Shaping a minibinder against a DUF2283 protein

A tyrosine lies on a strand of the target, a DUF2283 domain-containing protein from Geminocystaceae, in a site that also holds an arginine, a few nonpolar side chains and many acidic ones. The binder is a helical miniprotein of 72 residues.

Target sequence: MKIRYDNEIDAIYFDLKDIPSYDSDEIKDGVIVDYDKEDNIVGIEVLDFKNKVLLGLTIDDLPFPEQDKLTASQYFNFPVTA

Starting binder sequence: SSAYISEELEEKLMALFEKYKDAPVEDVKAFIKEVREELKAAEREGEEFDVFEVRTKWLKKLLAELKRLAAQ

Folding the sequences together gives this model.
């Protein structure tokens, strides 16, 4: 899994399979899921990501395959201020 | 790194940028959706690039232009 985050626009991409996507679906406002030809999820994009997490978005609200949930879940926890 | 794209793809993305720089800011979501579709089509044709980096670059480009025009 490759994770991309742009702090300037608060956009994150979870690249699950490192393969080209075939089709996409915006399942919620600012949440886009990428699929391969076999309808497997290959990527998930979230616009306004940290803002959505602050407003209650959790990993279980997104269609992560079970095998990817542990790795992805760490990005739903913001750094603790020292 | 991965923002490099073909001249043909860049021309398509520039055409989208020109279309949306004169549009209301509310249309930014539509811009990014159309950019995403062009990138997916190019990727399916075998072009290699970082989809997130390219899309983010063009979104920032549009936002910067809309801010500049609003300041006039």
């Amino acid at each position: 899994m490759k994770i991309r985050y742009d702090n300037e626009i608060d956009a994150i991409y979870f690249d699950l399979k490192d393969i080209p996507s075939y089709d996409s679906d915006e399942i919620k406002d600012g949440v886009i899921v990428d699929y391969d030809k076999e309808d497997n999820i290959v990527g998930i994009e979230v616009l306004d990501f940290k803002n959505k997490v602050l407003l209650g978005l959790t990993i279980d609200d997104l269609p992560f395959p079970e095998q990817d949930k542990l790795t992805a879940s760490q990005y739903f926890n913001f750094p603790v201020t020292a | 790194s991965s923002a490099y794209i073909s001249e043909e793809l860049e021309e398509k993305l520039m055409a989208l940028f020109e279309k949306y720089k004169d549009a209301p800011v509310e249309d930014v979501k539509a811009f990014i959706k159309e950019v995403r579709e062009e990138l997916k089509a190019a990727e399916r044709e075998g072009e290699e690039f970082d989809v997130f980096e390219v899309r983010t670059k063009w979104l920032k480009k549009l936002l910067a232009e809309l801010k500049r025009l609003a300041a006039q």

All structures and effects described here come from computation, not from experiment. Each round makes one or two swaps in the running best, initially the starting binder, and is judged against it.

Round 1 changes phenylalanine 52 to valine in the binder's third helix, and the variant is predicted to bind worse. Phe52 rests against the target's Arg4, Tyr5, Asp6, Ala11 and Tyr13, whereas the valine variant cannot be placed reliably. Valine is probably too small to cover this patch, and Phe52 stays.

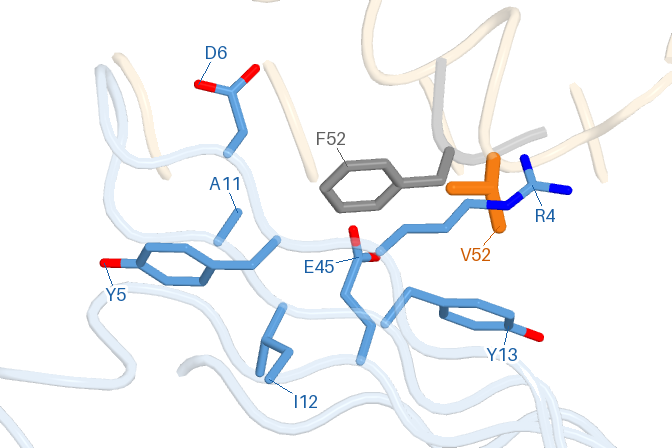
Phenylalanine 52 to valine, with the old side chain gray, the new one orange and target residues, including Arg4, Ala11 and Tyr13, blue. These views use one predicted model apiece and draw its polar contacts as dashes; the discussion ignores those that don't recur across predictions.

Round 2 combines serine 2 to tyrosine with phenylalanine 52 to tyrosine, for a predicted loss. Binder Ser2 lies in a loop with no lasting target contact, and the variant has no trustworthy bound model. The added hydroxyl at 52 may fit poorly, but the swaps are not separated, and both are dropped.

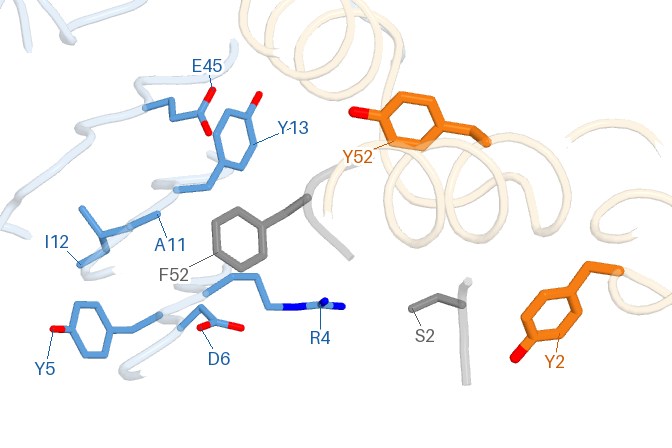
Phenylalanine 52 to tyrosine and serine 2 to tyrosine, laid onto the earlier pose, with target Arg4, Tyr13 and Glu45.

Round 3 takes phenylalanine 52 to tryptophan and arginine 55 to lysine, both in the third helix. The calculation favors the pair. The larger ring gives up target Asp6 but reaches Ile12 and Glu45, while binder Lys55 preserves the salt bridge to target Glu45. Broader aromatic packing may help, though neither swap can claim the credit alone. Both enter the running best.

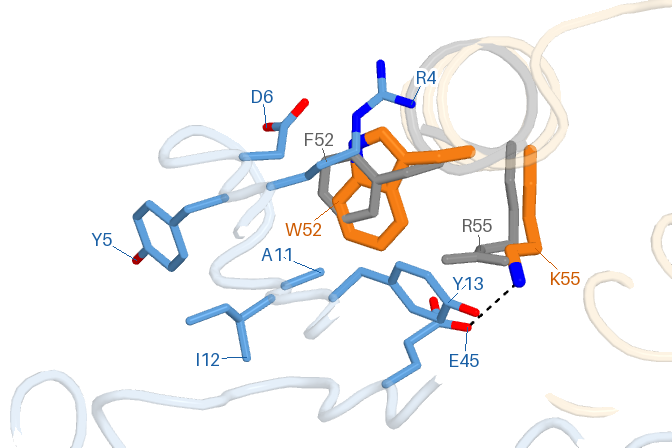
Phenylalanine 52 to tryptophan and arginine 55 to lysine, with target Ile12, Tyr13 and Glu45.

In round 4, arginine 44 to isoleucine and tryptophan 52 to methionine are expected to reduce affinity sharply. Binder Arg44, in the second helix, only grazes target Tyr22, while Trp52 covers a wide patch. No dependable pose emerges, perhaps because flexible methionine cannot replace a flat ring. Neither swap is kept.

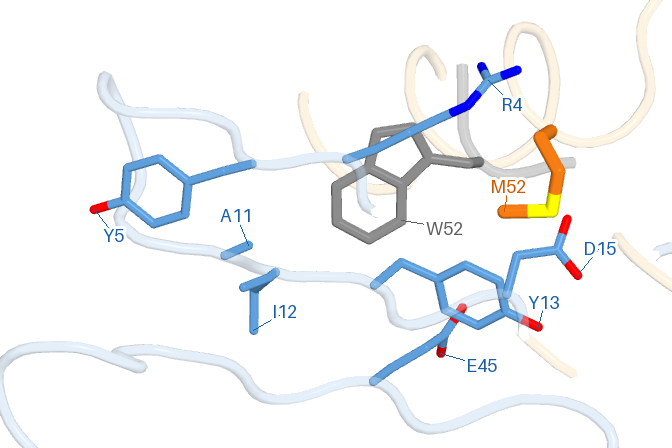
Tryptophan 52 to methionine, with target Arg4, Ile12 and Tyr13.

Round 5 tries lysine 40 to tyrosine with tryptophan 52 to lysine, and is far inferior by the score. The binder loses the second-helix charge that pairs with target Asp23, along with the ring that lies against target Arg4 and Tyr13. Either loss could explain why its placement becomes uncertain. The running best stands.

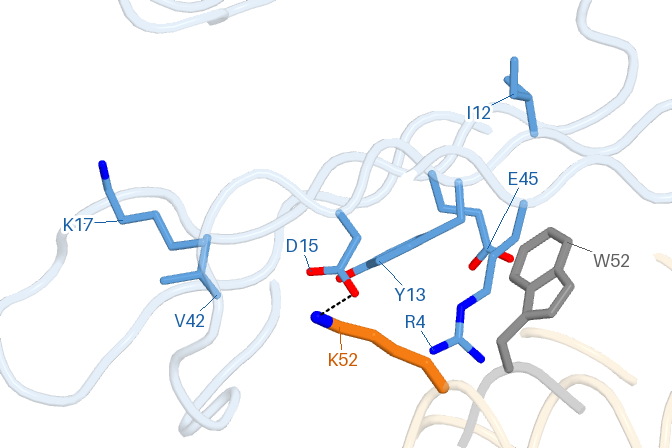
Tryptophan 52 to lysine, with target Arg4, Tyr13 and Glu45.

Round 6 changes isoleucine 32 to glutamate and glutamate 43 to isoleucine in the second helix, for a predicted gain. Binder Glu43 merely brushes target Pro20 and Ser21, but Ile43 settles against target Tyr22, a suitable partner for a nonpolar side chain. Binder Arg44 also gains a salt bridge to target Asp23. Binder Glu32 meets target Leu47 more fully than isoleucine does, although it approaches the like charge of target Glu45. The new contacts plausibly outweigh that repulsion, and both swaps carry forward.

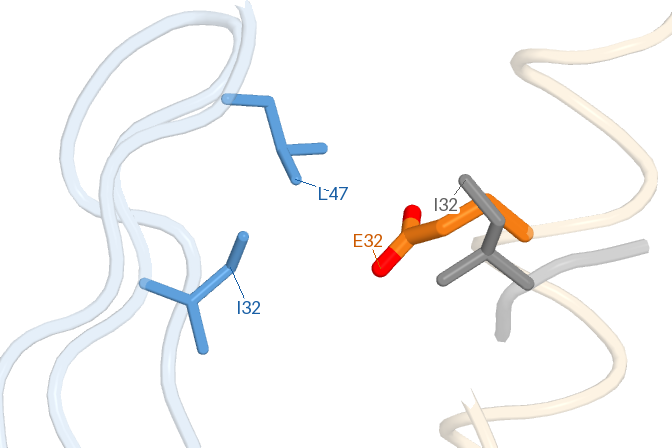
Binder isoleucine 32 to glutamate, with target Ile32 and Leu47.

Round 7, isoleucine 43 to leucine with threonine 56 to lysine, is disfavored by the calculation. On the third helix, Lys56 adds a salt bridge to target Asp6 and contact with Ile9. Leu43, however, leaves target Tyr22 and hardly reaches Ser21, which suggests that shape matters at binder position 43. Both swaps are set aside.

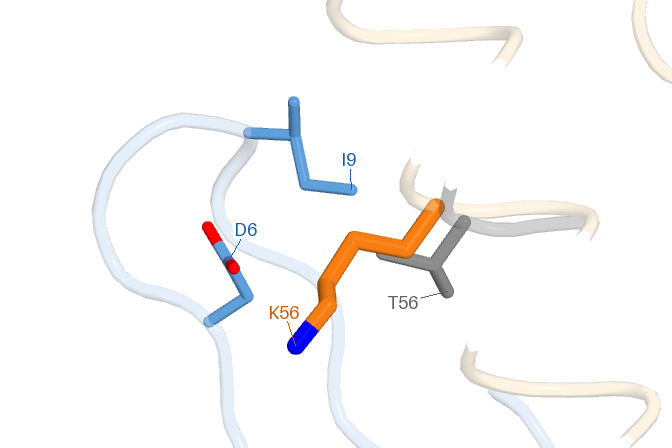
Threonine 56 to lysine, with target Asp6 and Ile9.

Round 8 pairs aspartate 50 to glutamate, in a loop, with lysine 60 to histidine, in the third helix. This variant is predicted to bind worse. Glu50 keeps the charge but loses the salt bridge to target Arg4. His60 hydrogen bonds to target Asp6 and Glu45, in place of lysine's salt bridge to Asp6. The lost ion pairs may cost more than the new contacts return, and the running best is unchanged.

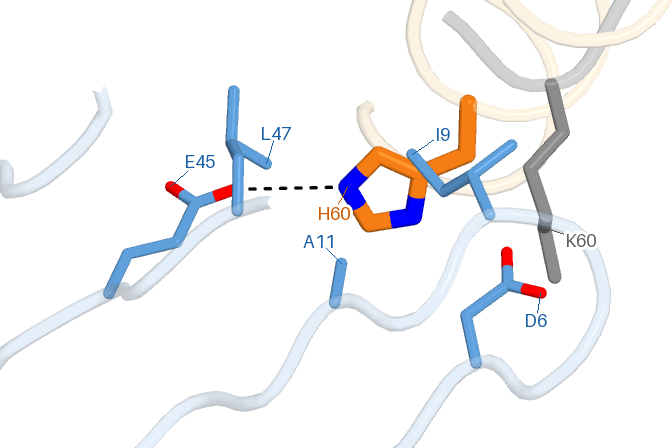
Lysine 60 to histidine, with the old binder laid onto the new pose beside target Asp6, Ile9 and Glu45.

Round 9 makes arginine 36 to lysine and tryptophan 52 to tyrosine, a large predicted loss. From the second helix, Arg36 pairs with target Glu26 and lies against target Ile32; Lys36 trades both for target Asp34. Tyr52 retains target Arg4 and Tyr13 but lacks tryptophan's contacts with Asp6 and Glu45. Thinner packing at either position could be responsible, and neither swap survives.

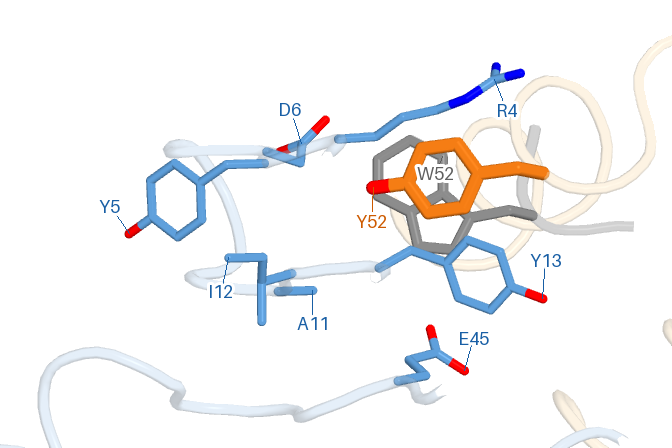
Tryptophan 52 to tyrosine, with target Arg4, Asp6, Tyr13 and Glu45.

In round 10, arginine 44 to lysine and tryptophan 52 to phenylalanine are expected to enhance affinity. Lys44 keeps the salt bridge to target Asp23 and packs along Tyr22 instead of bonding to its backbone. Phe52 gives up target Asp6 and a hydrogen bond to Glu45, but gains Ala11 and Ile12, which should suit its nonpolar ring. The running best adopts both.

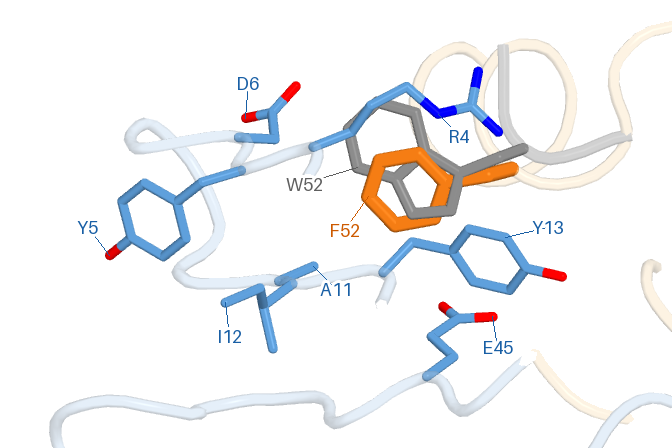
Tryptophan 52 to phenylalanine, with target Ala11, Ile12 and Tyr13.

Round 11 changes aspartate 50 to threonine and phenylalanine 52 to glutamine, and the calculation strongly disfavors it. Neutral Thr50 cannot form the salt bridge to target Arg4. Gln52 hydrogen bonds to target Arg4 and Glu45 but leaves Ala11 and Ile12. Those bonds seem a poor exchange for the ring and charge together, so Asp50 and Phe52 remain.

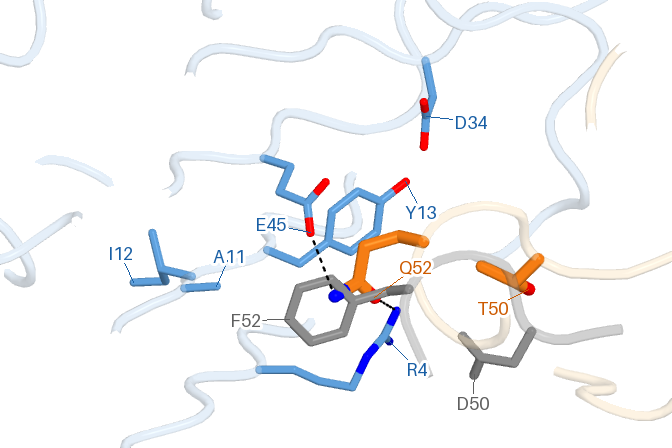
Phenylalanine 52 to glutamine and aspartate 50 to threonine, with target Arg4, Tyr13 and Glu45.

Round 12, lysine 44 to glutamate with phenylalanine 52 to tryptophan, is predicted to bind far worse. Tryptophan touches the same target residues as phenylalanine, but Glu44 loses target Tyr22 and Asp23, and binder Ile43 also leaves Tyr22. Suspicion falls on placing an acid near Asp23, though the round does not isolate it. Both swaps are discarded.

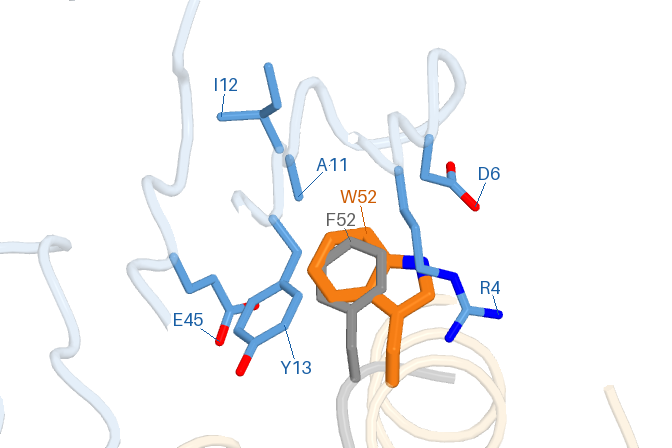
Phenylalanine 52 to tryptophan, with target Arg4, Ala11 and Tyr13.

Round 13 takes leucine 59 to isoleucine and arginine 68 to lysine in the third helix, leaving the score about level. Either nonpolar side chain at 59 meets target Ile9, and neither residue at 68 has a steady target contact. The running best keeps Leu59 and Arg68.

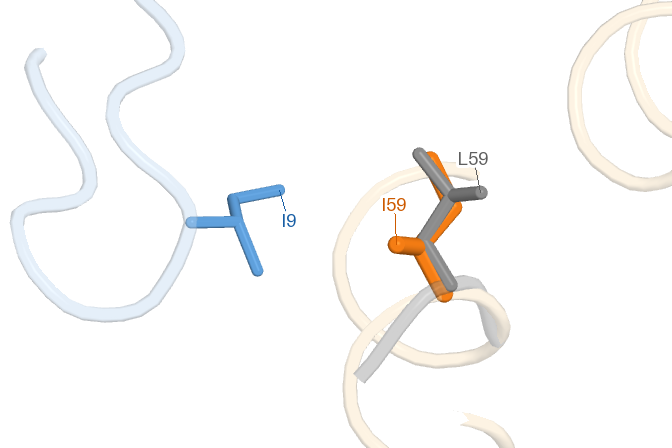
Leucine 59 to isoleucine, with target Ile9.

Round 14 combines lysine 33 to alanine with lysine 44 to glutamate, both in the second helix, for a large predicted loss. Ala33 sheds only a faint contact with target Glu26. Glu44 still touches target Tyr22 but loses Asp23, again consistent with repulsion between acids. Neither is retained.

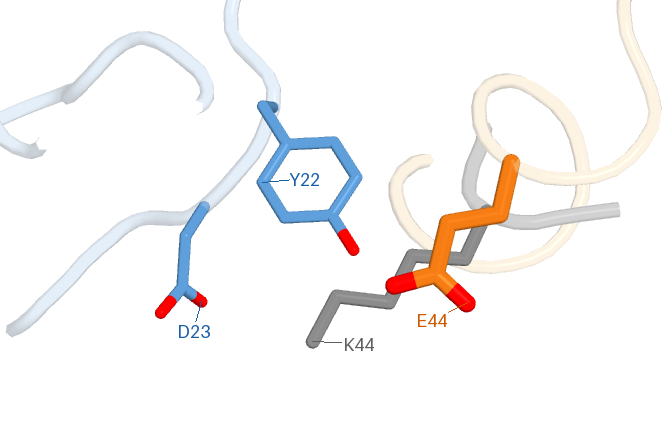
Lysine 44 to glutamate, with target Tyr22 and Asp23.

Round 15 changes only arginine 36 to isoleucine and is expected to reduce affinity greatly. Isoleucine maintains the packing against target Ile32 but cannot pair with target Glu26. Nonpolar contact alone appears insufficient here, and binder Arg36 stays.

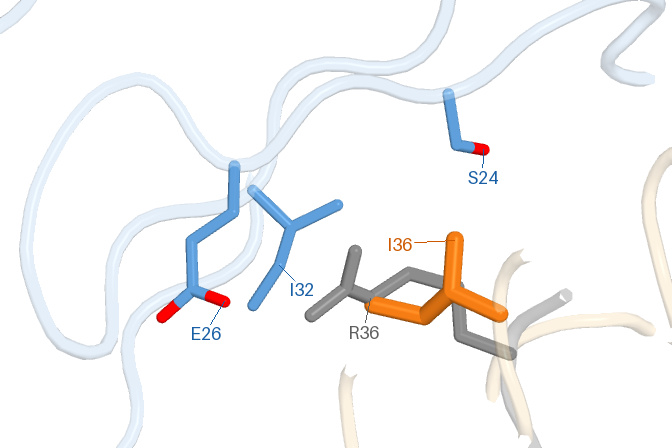
Arginine 36 to isoleucine, with target Ser24, Glu26 and Ile32.

Round 16 changes only lysine 55 to arginine and is superior by the score. Lysine pairs with target Glu45, whereas arginine bridges both Glu45 and Asp34 and hydrogen bonds to Ser24. Its broad guanidinium group probably lets it serve these partners at once. The swap is kept, even though binder Lys44 loses its salt bridge to target Asp23.

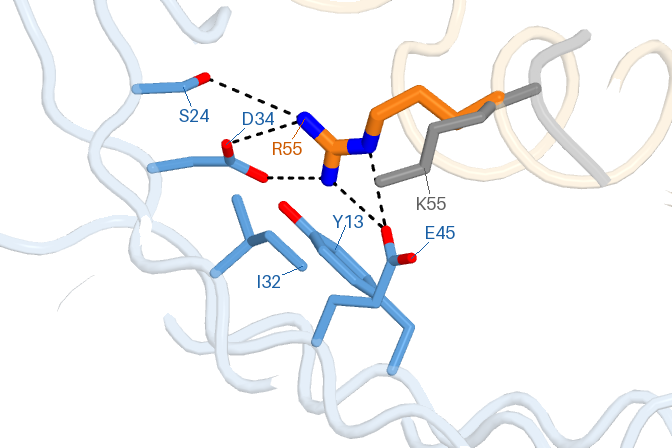
Lysine 55 to arginine, with target Ser24, Asp34 and Glu45.

The round 16 design is the best overall and is predicted to bind far better than the start. Positions 52 and 55 have returned to their starting residues, so its net swaps are isoleucine 32 to glutamate, glutamate 43 to isoleucine and arginine 44 to lysine.

Final binder sequence: SSAYISEELEEKLMALFEKYKDAPVEDVKAFEKEVREELKAAIKEGEEFDVFEVRTKWLKKLLAELKRLAAQ

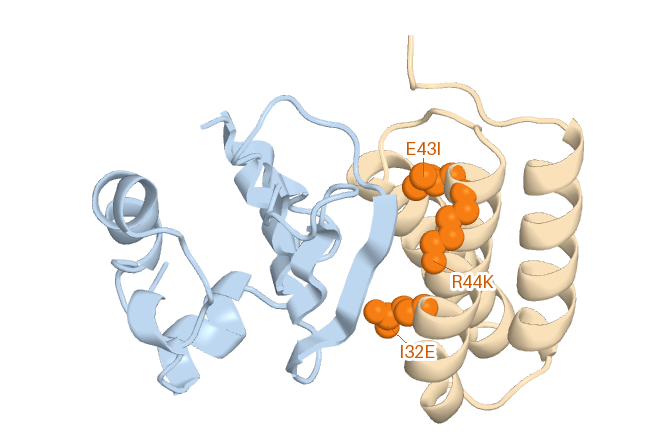
The whole final complex, with the target pale blue, the binder pale orange and side chains that differ from the start as orange spheres.

The predictions favor a binder with phenylalanine at 52, over the target's Arg4, Ala11, Ile12 and Tyr13. Tryptophan can also serve, but valine is disfavored, as is every paired swap that brings in tyrosine, methionine, lysine or glutamine there. Further packing comes from isoleucine at 43 against target Tyr22, and leucine or isoleucine at 59 against target Ile9.

Around that packing, the predictions favor matched charges of suitable reach: arginine at 36 for target Glu26, arginine at 55 for target Asp34 and Glu45, lysines at 40 and 60 for target Asp23 and Asp6, and aspartate at 50 for target Arg4. Single swaps support the two arginines, while the others rest on paired swaps. The calculations argue against glutamate at 44, and against giving up the charge at 36 for packing alone.